Student: How does an antibody grip a surface made largely of acids, amides and exposed backbone, groups that water already satisfies? That is the problem posed by this site on an archaeal YhbY family RNA-binding protein.

The target is: MPKKPAPAPLSHHQLEPALRIGKAGITEETIKKLTHILKKNKTVKVKFLASAIQDNKKQLAEQLADSTNTKIVHRVGFVVVLARKS

The starting Fv is: VH: EVQLQQSGADLVKPGASVKLSCTASGFGKRILNRHWVKQRPEQGLEWIGRIDLSDGETKYDPKFQGKATITTDTSSNTAYLQLSSLTSEDTAVYYCASSLGEYLNRLDYWGQGTSVTVSS VL: DIQMTQSPASLSASVGETVTITCRASGNIGFMLAWYQQKQGKSPQLLVYSAHKLADGVPSRFSGSGSGTQYSLKINSLQPEDFGSYYCQHGFGEPLTFGGGTKLEIK

Structure prediction before any mutation:
Amino acid sequence: MPKKPAPAPLSHHQLEPALRIGKAGITEETIKKLTHILKKNKTVKVKFLASAIQDNKKQLAEQLADSTNTKIVHRVGFVVVLARKS
Amino acid sequence: EVQLQQSGADLVKPGASVKLSCTASGFGKRILNRHWVKQRPEQGLEWIGRIDLSDGETKYDPKFQGKATITTDTSSNTAYLQLSSLTSEDTAVYYCASSLGEYLNRLDYWGQGTSVTVSS
Amino acid sequence: DIQMTQSPASLSASVGETVTITCRASGNIGFMLAWYQQKQGKSPQLLVYSAHKLADGVPSRFSGSGSGTQYSLKINSLQPEDFGSYYCQHGFGEPLTFGGGTKLEIK
């Protein structure tokens, strides 16, 4: 039986992006995918590609957290880490 | 609860300037920005700009560049809107508004509005 | 900059009816849409944020929907206290832009 890694401590540098968001932006499909991942994981790392950003990366991160009912625990450059609120 | 209290109505002459104030009060809530919104009589809402209370950074709608100046006094939790070179187009109600925490994409709290009337 | 086109500009309806107000954005705003209610002589109040989420204290007869460029506010079982003006607002970036408004009059 392959062993899944134990849940990591809250080190955001160890997470691979679970999803990349490009030109289409935040969509219903994006929200569904992230919501599914967050049922199984306490945190998720998301990367916004440059094509998704129009001087609005704070707003994109804010909306993604609102849409998934999560909190932002880390934001640097085009990367955001979201965590379940409880 | 968060309250935004605005200064009283102003009647001013064309060419003058006016400075409106907006003071926040309330407990248990972080207010990190202050927005200003214009509403002319029988018209819709126009976003003027905002100031980030943490670092003083401002953003303006290009339509209000040179017309509006947003400042703060952190010691009194007060934001100001200065309008210069007033014309009849500036006759409006001016609202201050804020979002909860660091949000920039919606306006959770609104002041009562300040009426500015520019008449010759 | 994103422009918001709101319709209808005015609307009359009876108590108990269901009404729908729409906003179209000139570009994809990814659910970054808020709705506000403004009663005559009062400040706007937040009704809906993130396109679908009700602000605290807002009755469940209000609902927001939409994605991409097309968004709607629905008021089920219209009540006398619901008359006034309604505005959409995008939060995709700055400047924030409001729709032109919808004046809802109760018959």

Tutor: It has to replace that water with well-placed partners and cover what nonpolar surface there is. The site spans a loop at A24 to T27, nearby E28 and I31, a loop bearing Q54 and N56, and a helix from K58 to S67. Binder residues carry VH or VL, bare ones belong to the target, and numbering is sequential along each chain. Every structure and binding verdict here comes from computation, not experiment.

Student: Taking the start as the incumbent, what does VL F92→G do to the predicted interaction?

Tutor: It loosens it greatly. In CDR-L3, VL F92 rests against Q54 while its backbone hydrogen-bonds to N56. The variant has no reliable pose, but glycine removes the side chain and frees the backbone, which may unsettle both contacts.

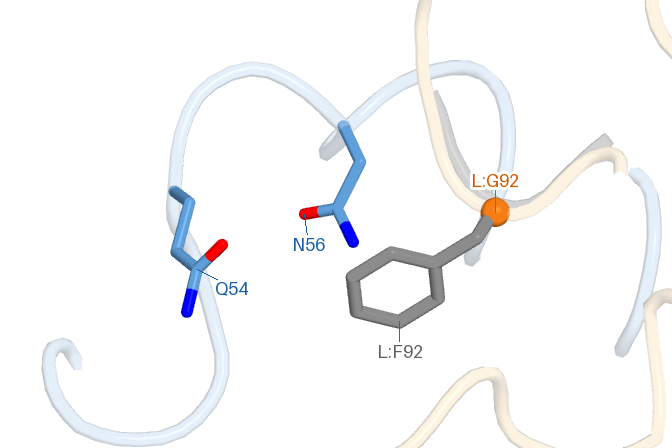
VL F92→G near Q54 and N56, with the old side chain gray, the new one orange and target residues blue. Dashes in these pictures mark polar contacts in a single prediction; the description keeps to bonds found in a majority of the models.

Student: Is VL F31→Y with VL G91→H a predicted improvement or regression?

Tutor: A large regression, with no dependable pose. VL F31 in CDR-L1 lies against I26, T27, E28, I31 and Q63, while VL G91 only grazes Q59. Histidine may not fit where glycine sat, though the pair doesn't separate the two effects.

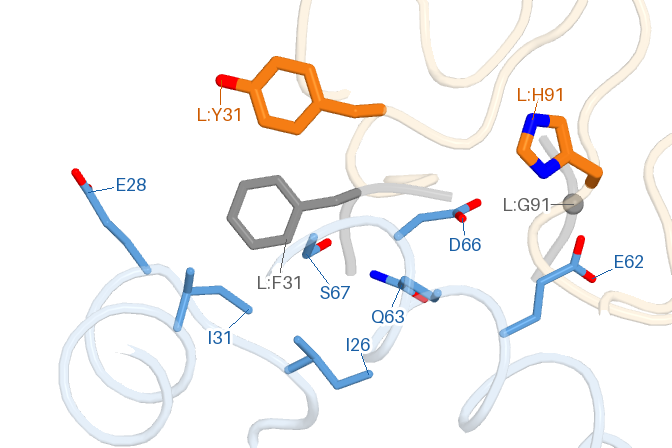
VL F31→Y and VL G91→H, with I26, E28, I31 and Q63 among the target residues.

Student: Does VH N105→K with VL F31→L do anything to modelled binding?

Tutor: Yes, it weakens it sharply, and the placement becomes uncertain. VH N105 in CDR-H3 skims Q59, E62 and Q63. Lysine might be too long there, or leucine might poorly replace the broad ring.

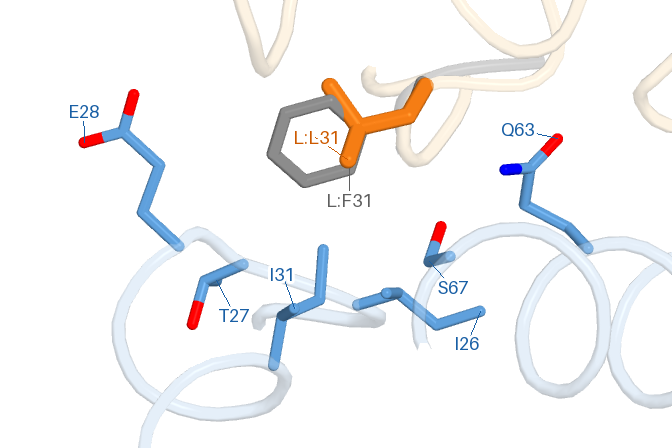
VL F31→L overlaid on the incumbent's pose, near I26, T27, E28, I31 and Q63.

Student: With VH K59→R and VH N105→R, is the variant expected to bind more tightly or more loosely?

Tutor: Far more loosely, and it finds no convincing pose. VH K59 in CDR-H2 forms a salt bridge with D55. Arginine keeps that charge, so I suspect the second long cation tried at VH 105, without proof.

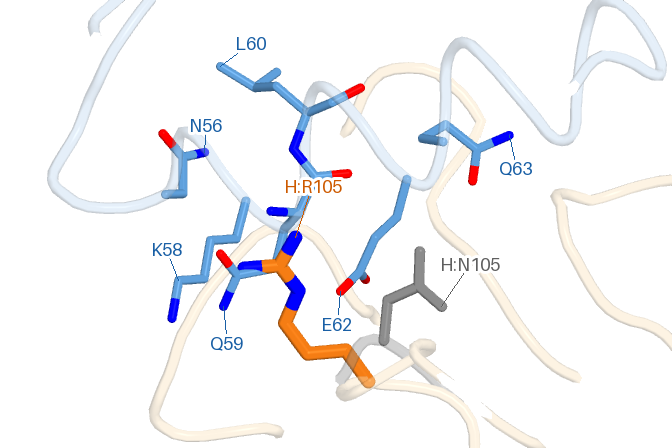
VH N105→R overlaid on the incumbent's pose, near K58, Q59, E62 and Q63.

Student: Does VH R106→N with VL N28→T hurt or help?

Tutor: It hurts predicted binding badly. VH R106 pairs with the acid of D66, and VL N28 hydrogen-bonds to the A24 backbone. No trustworthy pose emerges, but asparagine cannot make a salt bridge, and threonine may not reach A24.

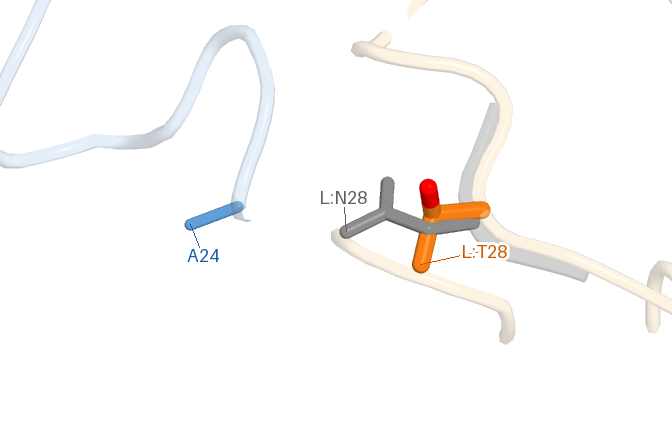
VL N28→T overlaid on the incumbent's pose, beside A24.

Student: Is VL F31→A with VL Y49→N likely to gain or lose affinity?

Tutor: It is predicted to lose a great deal, leaving the pose unresolved. Framework residue VL Y49 merely brushes D66, so stripping the well-packed VL F31 ring seems the likelier cause. The start remains the incumbent.

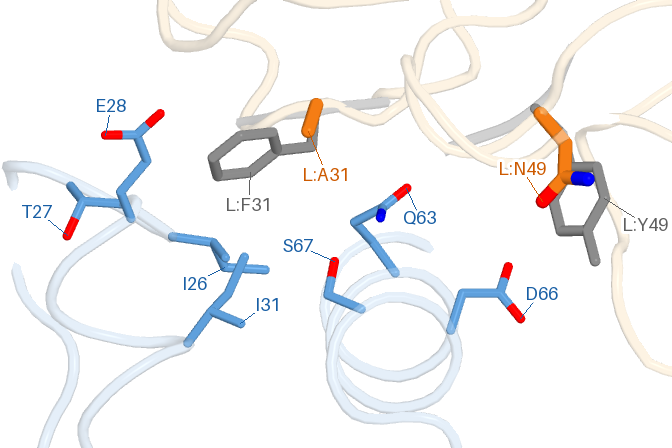
VL F31→A and VL Y49→N overlaid on the incumbent's pose, near I26, I31, Q63 and D66.

Student: What does VL G30→Q do to the interaction?

Tutor: It tightens it in the model, and this variant becomes the incumbent. The glycine hardly reaches I26 and Q63, whereas glutamine lies against G25 and hydrogen-bonds to the I26 backbone. Its long, neutral amide seems well suited to an exposed loop. VL Y49 also settles onto D66, while VL N28 loses its bond to A24.

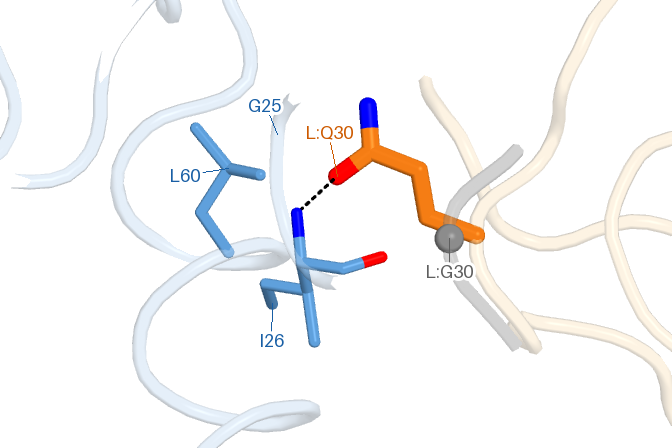
VL G30→Q with G25, I26 and L60.

Student: Is VL M32→S with VL K53→L an improvement or a regression?

Tutor: A predicted regression. VL M32 covers Q59, L60 and Q63, whereas serine offers only a hydrogen bond to Q63. In CDR-L2, VL K53 lies against D66 and bonds to its backbone, while leucine scarcely meets D66 and S67. Extra packing by VL Q30 and VL F92 apparently cannot compensate.

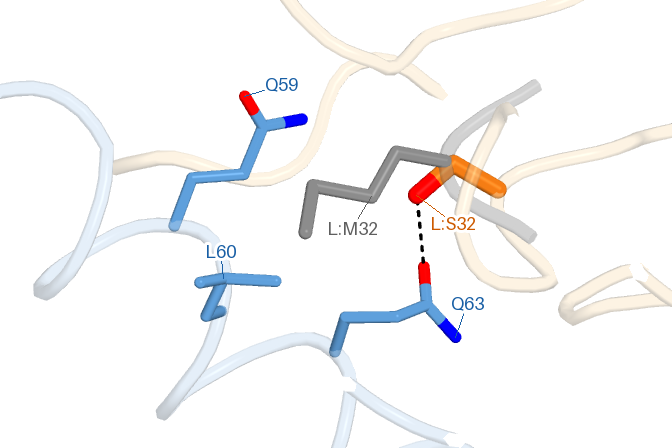
VL M32→S with Q59, L60 and Q63.

Student: Does VL Y49→F with VL S50→N change anything?

Tutor: Yes, modelled binding weakens severely, with no reliable pose. VL Y49 rests on D66, and VL S50 hydrogen-bonds to Q63 and D66. Phenylalanine keeps the ring, so asparagine crowding the helix is a plausible explanation.

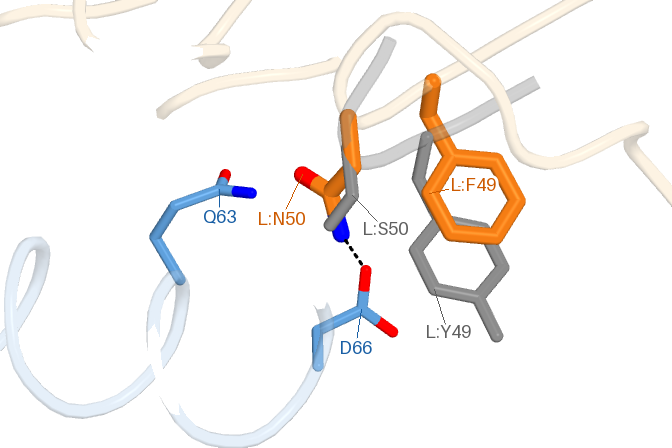
VL S50→N and VL Y49→F with Q63 and D66.

Student: Does VH Y103→R with VL H52→L bind more tightly or more loosely?

Tutor: More tightly, by prediction, and both mutations carry forward. Arginine keeps the tyrosine's packing against E62 and adds a salt bridge to D66, a natural match for this acidic stretch. VL 52 has no lasting target contact with either residue. That points toward arginine, although neither mutation is tested alone.

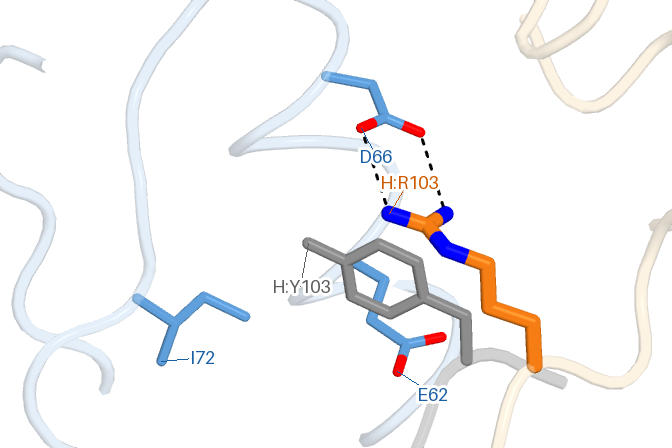
VH Y103→R with E62, D66 and I72.

Student: Does VH L104→F with VL Y49→F hurt or help?

Tutor: Neither; predicted binding is about level, so the incumbent stays. The new rings rest on Q59 and D66 respectively, as their predecessors do, though VL F92 slips off Q54. Since VL Y49→F is tolerated here, suspicion for the earlier loss falls further on VL S50→N.

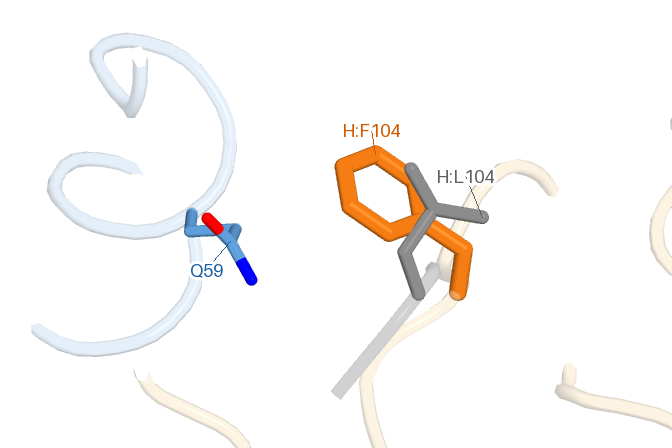
VH L104→F beside Q59.

Student: Is VL F31→Y with VL F92→Y likely to gain or lose affinity?

Tutor: Likely to gain, the model says, making this the incumbent. VL Y31 still covers I26, T27, I31 and Q63, and now hydrogen-bonds to the E28 backbone. VL Y92 keeps its packing on Q54, adds a hydrogen bond there and bonds to N56 through its backbone. Tyrosine seems to suit patches needing both a ring and a polar partner.

In CDR-H3, VH L104 gains contact with K58, and VH N105 packs against Q59 and bonds to its backbone, while VH R103 loses its D66 bridge. The outcome also suggests that VL G91→H caused the earlier setback with VL F31→Y.

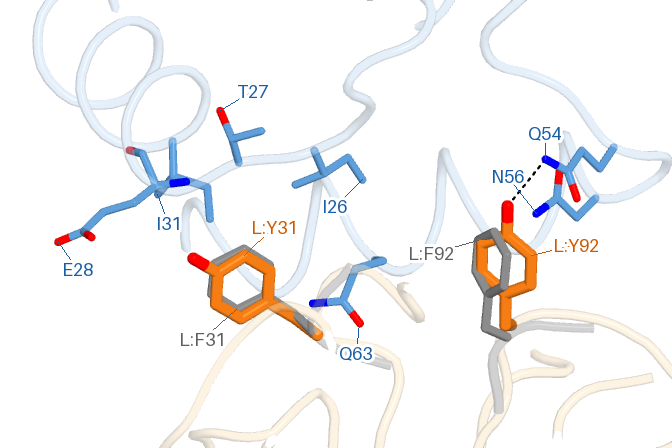
VL F31→Y and VL F92→Y with I26, E28, I31, Q54, N56 and Q63.

Student: What does VL Q30→R with VL Y92→L do to the interaction?

Tutor: It loosens it greatly in the prediction. Arginine stays against G25 but trades the I26 backbone bond for bonds to the K23 and A24 backbone. Leucine keeps the backbone bond to N56 and loses Q54. The recent gains of VH L104 and VH N105 vanish too, so the Fv may sit differently against the helix.

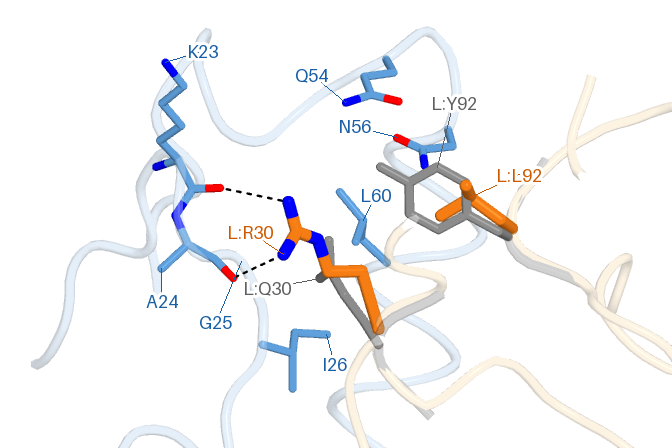
VL Q30→R and VL Y92→L with K23, A24, G25, I26, Q54 and N56.

Student: Is VH R106→N with VL S50→Q an improvement or a regression?

Tutor: A large predicted regression, without a credible pose. In the incumbent, VH R106 bridges both E62 and D66, and VL S50 bonds to Q63 and D66. Lost charge, added bulk or both could be responsible.

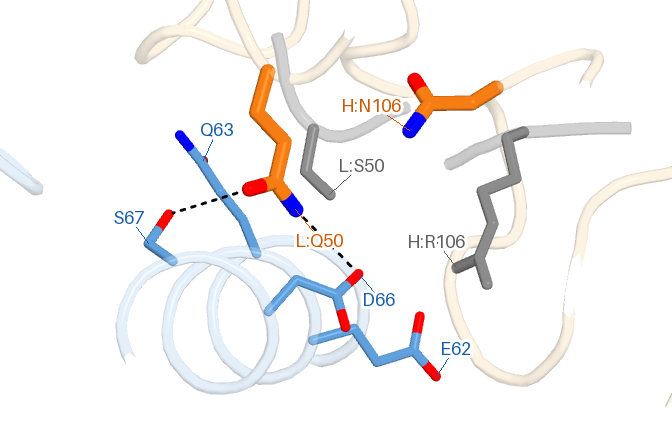
VL S50→Q and VH R106→N with E62, Q63, D66 and S67.

Student: Does VL S50→A do anything to binding?

Tutor: Not really; it is computed to be about neutral, and is not kept. Alanine gives up both hydrogen bonds and only grazes Q63 and D66. VL K53 leaves D66 and VH R106 loses its E62 bridge, while VH R103 regains its bridge to D66. Small size may matter more at VL 50 than the hydroxyl.

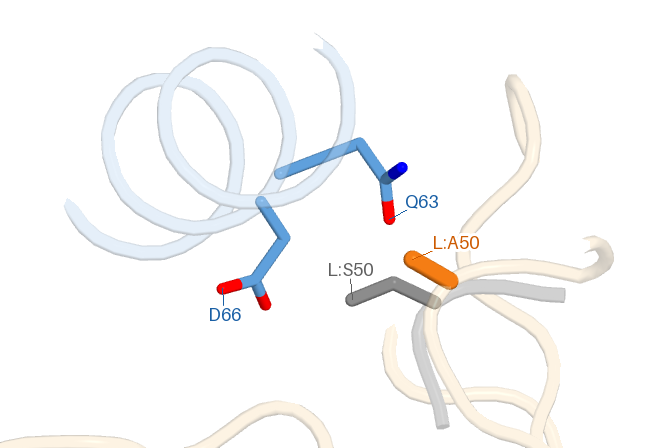
VL S50→A with Q63 and D66.

Student: Does VL Y92→Q bind more tightly or more loosely?

Tutor: Neither; it is expected to bind about as well, and the incumbent stands. Glutamine keeps the backbone bond to N56, though the Q54 contacts and the bridge from VH R106 to E62 disappear. The ring therefore looks dispensable, and the loss with glycine may reflect backbone flexibility. The contacts don't explain why leucine would fare worse than glutamine, which casts suspicion on its companion, VL Q30→R.

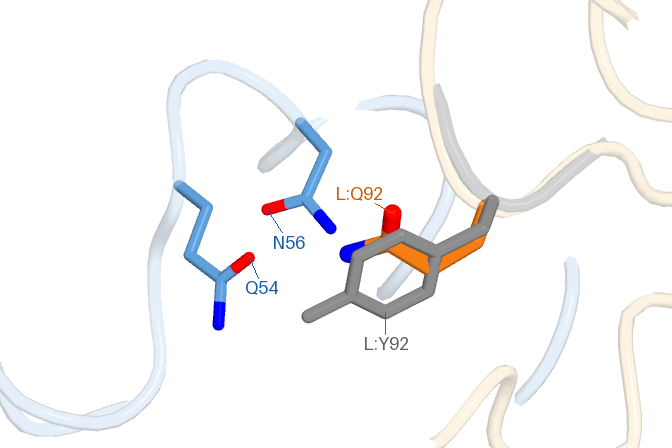
VL Y92→Q with Q54 and N56.

Student: Which design comes out best overall?

Tutor: The one carrying VH Y103→R, VL G30→Q, VL F31→Y, VL H52→L and VL F92→Y. It is predicted to bind far better than the start, with a confidently modelled interface.

Its sequence is: VH: EVQLQQSGADLVKPGASVKLSCTASGFGKRILNRHWVKQRPEQGLEWIGRIDLSDGETKYDPKFQGKATITTDTSSNTAYLQLSSLTSEDTAVYYCASSLGERLNRLDYWGQGTSVTVSS VL: DIQMTQSPASLSASVGETVTITCRASGNIQYMLAWYQQKQGKSPQLLVYSALKLADGVPSRFSGSGSGTQYSLKINSLQPEDFGSYYCQHGYGEPLTFGGGTKLEIK

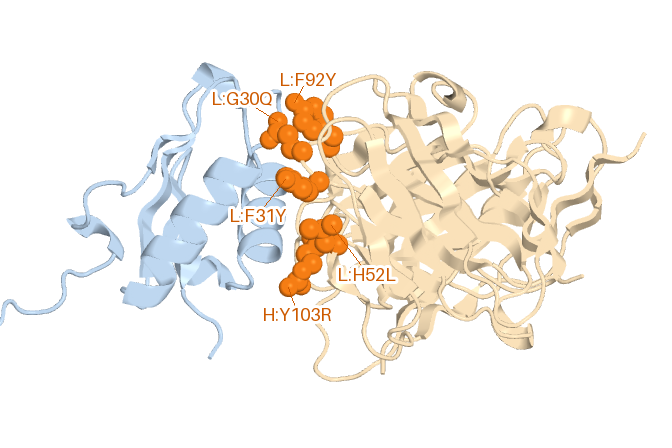
The whole final complex, with the target pale blue, the binder pale orange and side chains that differ from the start as orange spheres.

Student: What does this target want from a binder?

Tutor: At the loop around I26, the predictions favor glutamine at VL 30 to meet the backbone, the only gain traced to a single mutation, and an aromatic ring at VL 31, with tyrosine also bonding to E28. Along the helix, they favor methionine at VL 32 over Q59, L60 and Q63, leucine or phenylalanine at VH 104, asparagine at VH 105, and arginines at VH 103 and VH 106 facing E62 and D66. Near D66, they favor a ring at VL 49, serine or alanine at VL 50, and lysine at VL 53, despite its proximity to the like-charged K85. At VL 92, tyrosine and glutamine both preserve the backbone bond to N56.

They argue against glycine at VL 92. Less certainly, because these mutations come in pairs, they also disfavor histidine at VL 91, arginine at VL 30, losing the ring at VL 31, amides at VL 50, long cations at VH 105 and removing the charge at VH 106.